A nanobody against a Pseudoxanthomonas diphosphokinase

The starting design is a nanobody that lies across a patch of helices and loops on 2-amino-4-hydroxy-6-hydroxymethyldihydropteridine diphosphokinase from Pseudoxanthomonas. Every structure and binding outcome here is a computed prediction, and none has been measured.

Target: MTTRRYVLLLGSSLESPQVLRLAAELLSAQGLVEATSRCVQGPSVSAGDARHFHNQALVLACGLSPDALVPWLKATEAELGRVPGQAQCVIDIDLACECDAHGIVLWRDDAKLRHPLFVSLMQEVLDQLRGQPGS

Starting nanobody: QVQLVESGGGLVQAGGSLRLSCAASGFTGPIYAMYWYRQAPGKEREWVAAILLVLDYTEYADSVKGRFTISRDNAKNTVYLQMNSLKPEDTAVYYCYVFRGGEYWGQGTQVTVSA

A model of the two together, with the target as the first chain:
Amino acid sequence: MTTRRYVLLLGSSLESPQVLRLAAELLSAQGLVEATSRCVQGPSVSAGDARHFHNQALVLACGLSPDALVPWLKATEAELGRVPGQAQCVIDIDLACECDAHGIVLWRDDAKLRHPLFVSLMQEVLDQLRGQPGS
Amino acid sequence: QVQLVESGGGLVQAGGSLRLSCAASGFTGPIYAMYWYRQAPGKEREWVAAILLVLDYTEYADSVKGRFTISRDNAKNTVYLQMNSLKPEDTAVYYCYVFRGGEYWGQGTQVTVSA
Repeated sequence: MTTRRYVLLLGSSLESPQVLRLAAELLSAQGLVEATSRCVQGPSVSAGDARHFHNQALVLACGLSPDALVPWLKATEAELGRVPGQAQCVIDIDLACECDAHGIVLWRDDAKLRHPLFVSLMQEVLDQLRGQPGS
Repeated sequence: QVQLVESGGGLVQAGGSLRLSCAASGFTGPIYAMYWYRQAPGKEREWVAAILLVLDYTEYADSVKGRFTISRDNAKNTVYLQMNSLKPEDTAVYYCYVFRGGEYWGQGTQVTVSA
């Protein structure tokens, strides 16, 4: 069984950040959440979007490949109440990068990491992995 | 066995009201969200309303805001759709939907709104 590690970016425009905690709980069904960043509230990073978001990064250690992981992330969003056409973003879970057990990036999705906030959240969780014993 | 059972559909005149219900059973563990969709003849299925059961949050498609209300029974996995000020455009089969490790759809209940 090969363990892979992914940095996931979680976002929600709901007033309470509770959905991010529920998302982490559901994600734990496929592996282990090894690191979690601060939850940062602020305006949307998208031009023309007046909503405010809670944003957070986490590291999921699991055995899924990216091809299996991405559909499962979409399913997790749907389970938590996301549907097309909603005014609020109930939950958004994006795959930003894969890393090793020591937080060294193996590859990254630059489109997901264009805004400095997301880079900062990703770096926070990668830094948490550096201090952990290797397996 | 997992089941979603809708009820409460029927024929009603424009301006009238109907209340739909959907009872969910057979799921293991909590359901986080339940939805109503509808499909008019010759059209694609469209989302109508959502209720987030743990978060106690509701949201509606623009076409039904102010006329439809989604609610739930606190003790059960049962949701309701109160439909007021019905229009002929609301004529459709209404489906209850849950995503939980896969898609689950009810069999649908017909709503017909006569002019």

Numbering is sequential along each chain, with no antibody scheme. On the helical side, the binder's Y32 (CDR1) rests against target L22, L26, E79 and L80, V54 and L55 (CDR2) cover target L22, and F99 and R100 (CDR3) meet target E79. The binder's Y35, W47, L52, Y57 and E59 follow the target loop from G81 to V90. Each mutant is built on the best design so far, the incumbent, and compared with it.

Scoring L52F+V54Y suggests poorer binding. In CDR2, L52 sat against target G81 and V90, and V54 against target L22. The mutant cannot be placed reliably, perhaps because two aromatic rings need more room than the aliphatic side chains did.

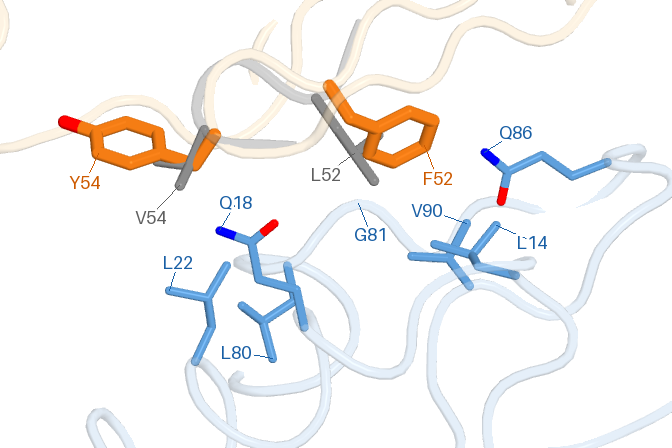
L52F+V54Y near target L22, G81 and V90, with old side chains gray, new ones orange and target residues blue. In every panel, a dashed line is a polar contact in that particular model; the text goes by what most predictions agree on, which may be fewer bonds.

The binder with E59K should bind far less avidly than the incumbent. E59 lay along target Q86 and A87 and hydrogen bonded to the backbone of A87 and Q88. With lysine, no dependable pose emerges. A carboxylate can accept hydrogen bonds from backbone amides and lysine cannot, which may explain the loss.

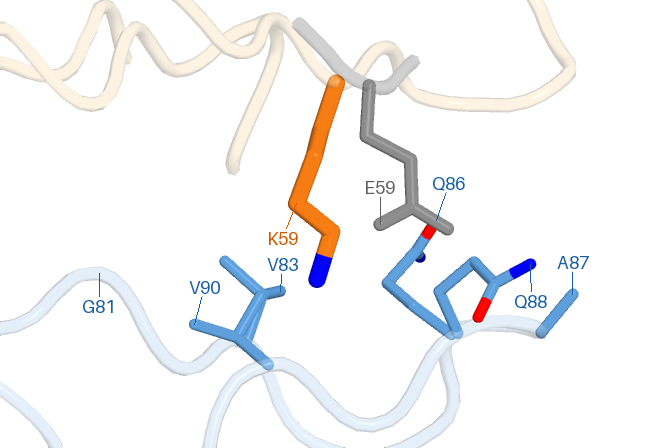
E59K beside target Q86, A87 and Q88.

The Y57E mutant is predicted to bind worse. This CDR2 tyrosine leaned on target L14 and Q88, whereas glutamate only grazes L14. Small gains by the binder's W47 and E59 do not compensate, and a short acid is probably a poor cover for leucine.

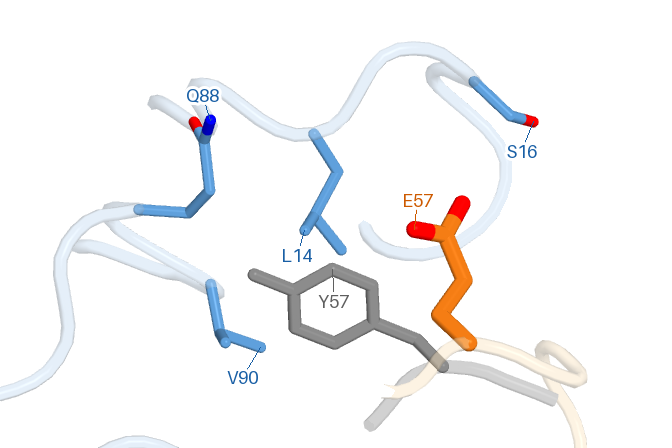
Y57E with target L14, Q88 and V90.

For A33K+L52G, the calculation suggests much poorer binding. A33 in CDR1 just brushed target E79, L80 and G81, while L52 covered G81 and V90. The mutant finds no convincing orientation. Crowding by lysine or a hollow left by glycine could be responsible.

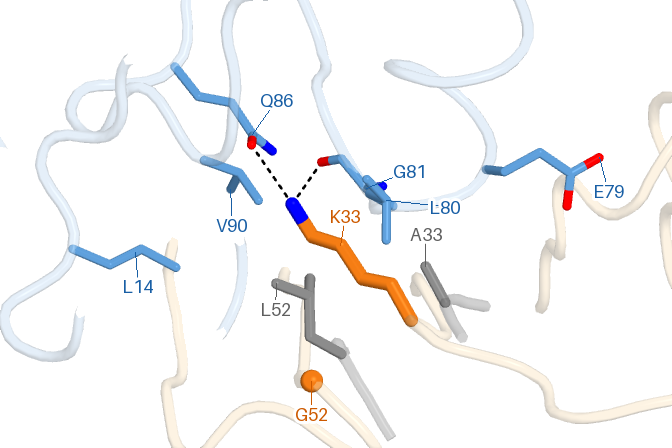
A33K+L52G near target E79, L80, G81 and V90.

With F99R, the binder should hold the target more avidly, and this mutant becomes the incumbent. Arginine lies against the same target residues as phenylalanine did: A75, A78 and E79. The backbone of the binder's G101 gains a hydrogen bond to E79, while R100 loses its packing there but keeps its salt bridge. Added positive charge plausibly suits this acidic spot.

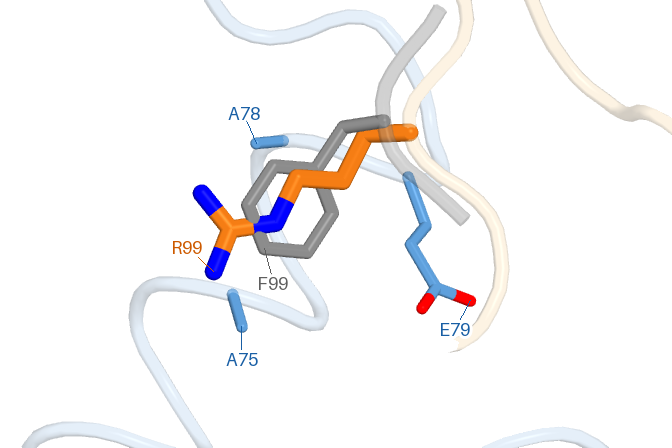
F99R against target A75, A78 and E79.

Y32N+R99K is judged far worse in predicted binding. Y32 spanned target L22, L26 and L80, but asparagine reaches only L80. Lysine keeps the arginine's neighbours, although the binder's G101 loses its hydrogen bond. Uncovering the leucines is a likely cost, but the mutations cannot be separated.

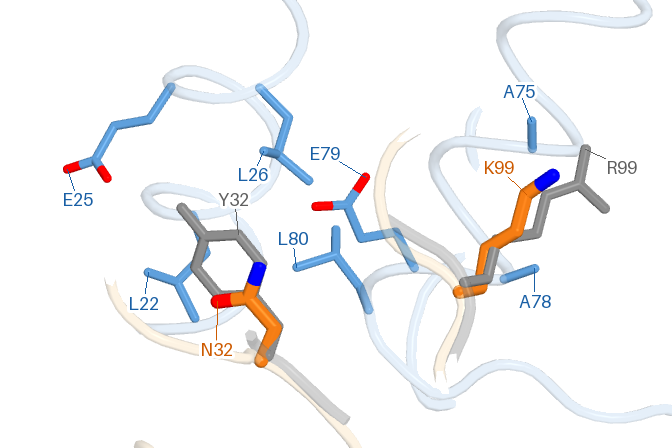
Y32N+R99K with target L22, L26, A75, A78, E79 and L80.

Scoring L52I+R100W points to weaker binding. Isoleucine retains target V90 but lets go of G81, and tryptophan only skims target E79, where arginine formed a salt bridge. Losing that charge pair may be the main penalty.

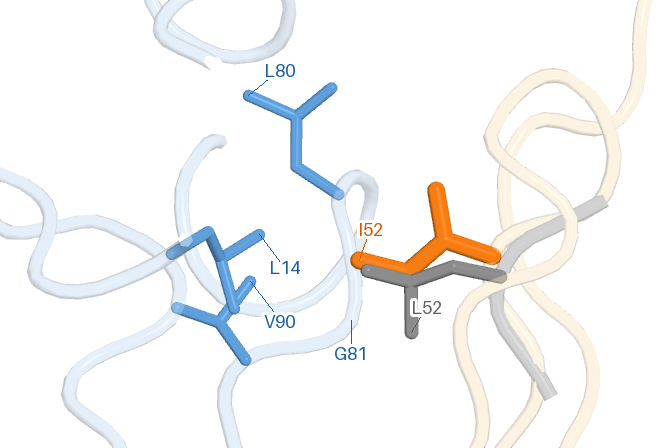
L52I near target L80, G81 and V90.

The G101S mutant should bind about as avidly as the incumbent, which stays. The backbone hydrogen bond to target E79 disappears, while the binder's Y32 and R100 settle against that glutamate. The bond therefore seems replaceable.

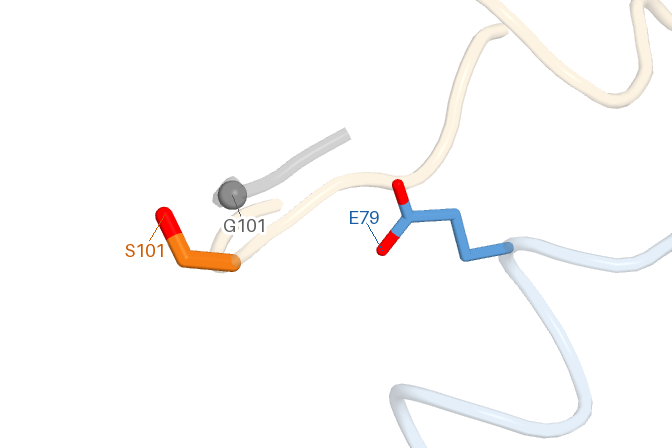
G101S beside target E79.

Predicted binding for Y32L+R99K comes out worse. Leucine holds target L26 and L80 but misses L22, and lysine again preserves the contacts at 99. CDR2 rearranges too, with the binder's L55 leaving target L22. Leucine may lack tyrosine's reach, though the lysine could share the blame.

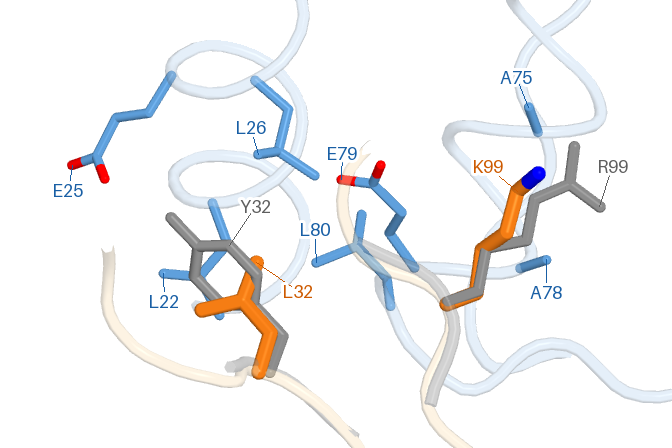
Y32L+R99K with target L22, L26, A78, E79 and L80.

Modelling A33H+R100F suggests far poorer binding, with no trustworthy pose. Histidine adds bulk where alanine lay close to target E79, L80 and G81, and phenylalanine cannot replace the salt bridge to E79. Either could unseat the binder.

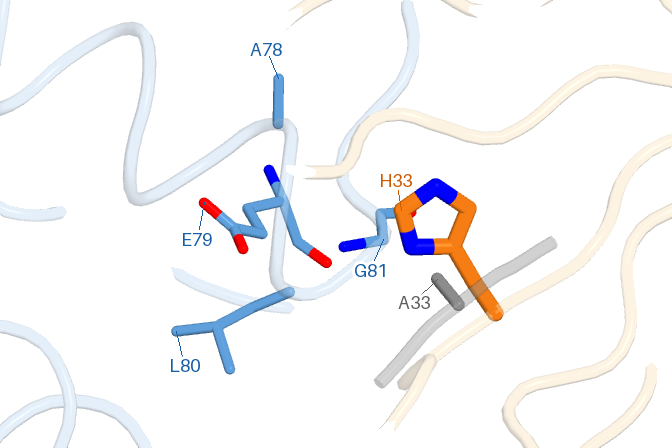
A33H near target E79, L80 and G81.

With L55V, binding is expected to match the incumbent's, and the mutation is not kept. Valine still meets target Q18 and V19 but falls short of L22. The binder's L52 leaves target G81 and V90 as Y57 moves onto V90. This position apparently tolerates a smaller hydrophobic residue.

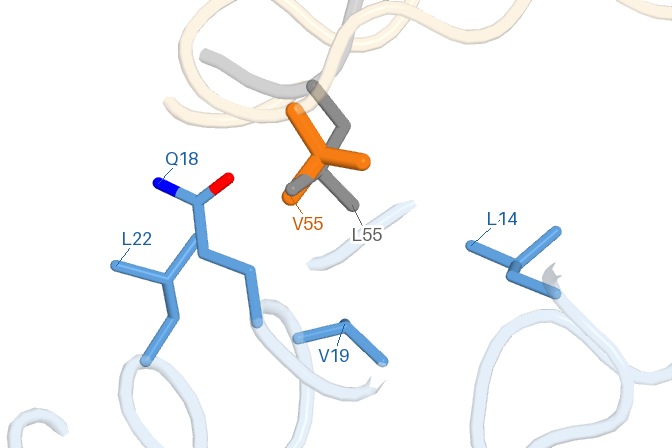
L55V against target Q18, V19 and L22.

The R100A+G101L mutant is judged a weaker binder in the prediction. Both the salt bridge and the backbone hydrogen bond to target E79 vanish. Since G101S shed the latter harmlessly, the salt bridge is the likelier loss, although leucine may carry its own cost.

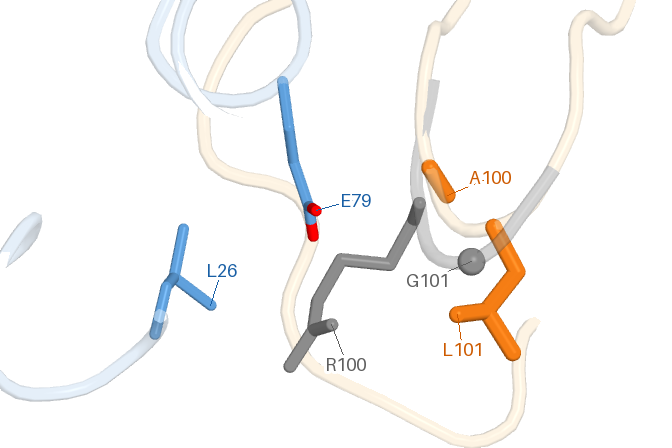
R100A+G101L with target L26 and E79.

Scoring P30R+L52I suggests better binding, and both mutations are carried forward. Proline in CDR1 made no lasting contact, whereas arginine forms a salt bridge with target E25. Isoleucine keeps target V90 and trades G81 for L80. The binder's Y32 gains a hydrogen bond to E25, and Y35 one to the target's R82 backbone. The new charge pair is an attractive explanation, but neither mutation is tested alone.

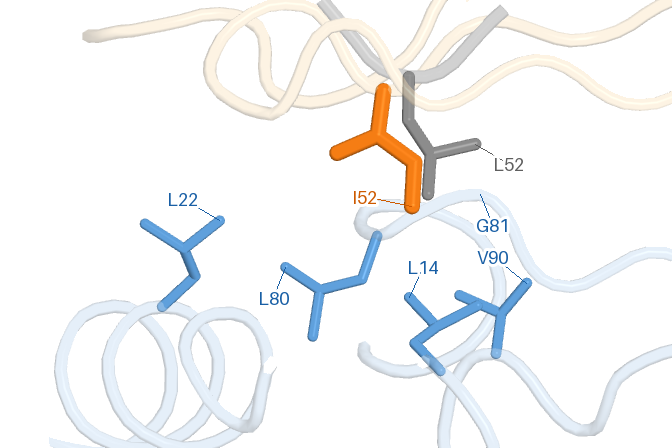
L52I among target L22, L80, G81 and V90.

The binder with Y35T+Y57I should bind less avidly. Y35 hydrogen bonded to the target backbone at A78, G81 and R82 and lay against G81 and V83, while threonine manages only a glancing contact with V83. Isoleucine keeps target L14 but loses Q88. Threonine's hydroxyl probably cannot reach the backbone.

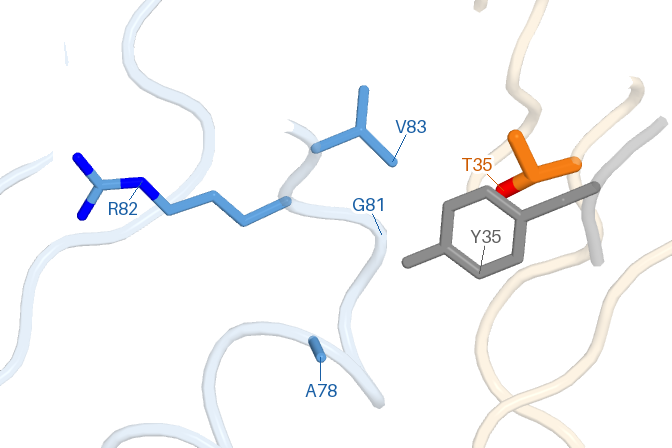
Y35T with target A78, G81, R82 and V83.

Y32R+V54R is predicted to be far worse. Both arginines find salt bridges, R32 with target E79 and R54 with target E25. However, position 32 gives up target L22, L80 and its hydrogen bond to E25. The binder already pairs with both glutamates, so further bridges may add too little to offset the lost tyrosine.

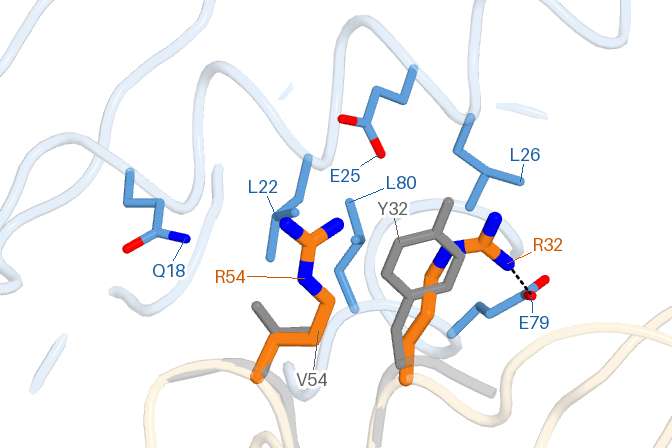
Y32R+V54R near target L22, E25, L26, E79 and L80.

The calculation for Y57H+G101R suggests stronger binding, making this the incumbent. Histidine keeps target L14 and drops Q88, while arginine preserves glycine's backbone hydrogen bond to target E79. The contacts do not explain the gain, though extra positive charge near E79 might contribute.

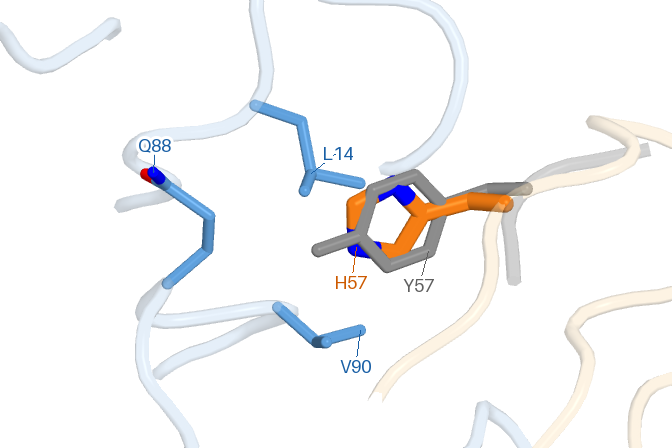
Y57H with target L14, Q88 and V90.

With A33V+I52H, the binder should bind much less avidly. Valine touches target G81 as well as L80, and histidine abandons target V90 for a hydrogen bond to the L80 backbone. The binder's Y35 loses its hold on target G81 and R82, suggesting that the substitutions push it off the loop.

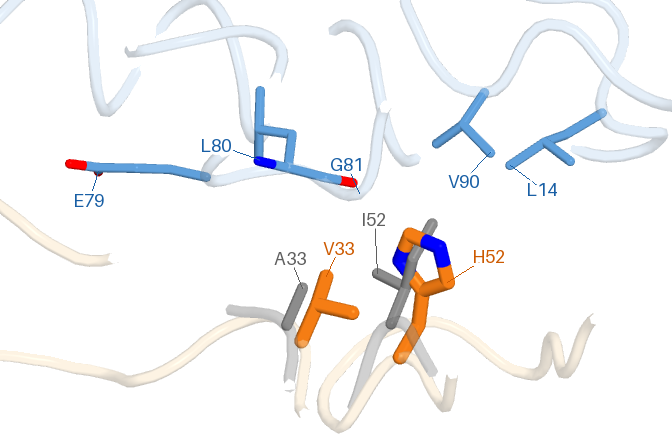
A33V+I52H near target L80, G81 and V90.

The best design overall is P30R+L52I+Y57H+F99R+G101R. It is predicted to bind far better than the starting nanobody, with a confidently modelled interface.

Final nanobody: QVQLVESGGGLVQAGGSLRLSCAASGFTGRIYAMYWYRQAPGKEREWVAAIILVLDHTEYADSVKGRFTISRDNAKNTVYLQMNSLKPEDTAVYYCYVRRRGEYWGQGTQVTVSA

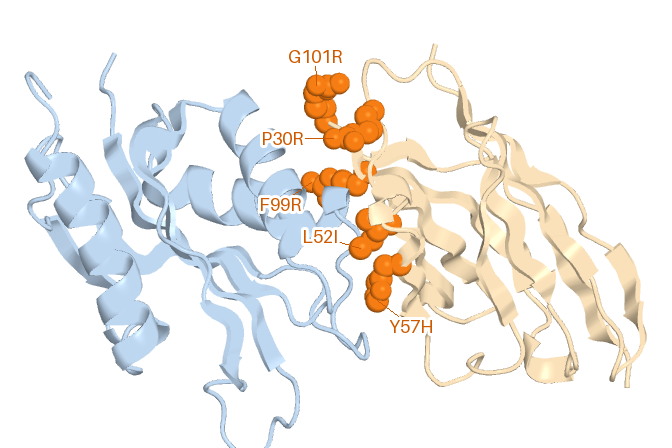
The final complex, with the target pale blue, the binder pale orange and side chains that differ from the start as orange spheres.

The predictions favor positive charge around the target's helical glutamates: arginine at binder position 30 for E25, and at 99, 100 and 101 around E79, with R100 supplying the salt bridge. They also favor tyrosine at 32 across target L22, L26 and L80. Along the target loop, the preferred binder residues are Y35 and E59 for backbone hydrogen bonds, with the unvaried W47 against V83 and Q86. Position 52 suits leucine or isoleucine against target V90, 55 takes leucine or valine by Q18 and V19, and 57 does best with tyrosine or histidine over L14.

The clearest things to avoid are lysine at 59 and glutamate at 57. Mutants that enlarge A33 or V54, replace Y32, Y35 or R100, or put a ring or glycine at 52 also fare worse in the predictions, though that evidence comes entirely from paired mutations.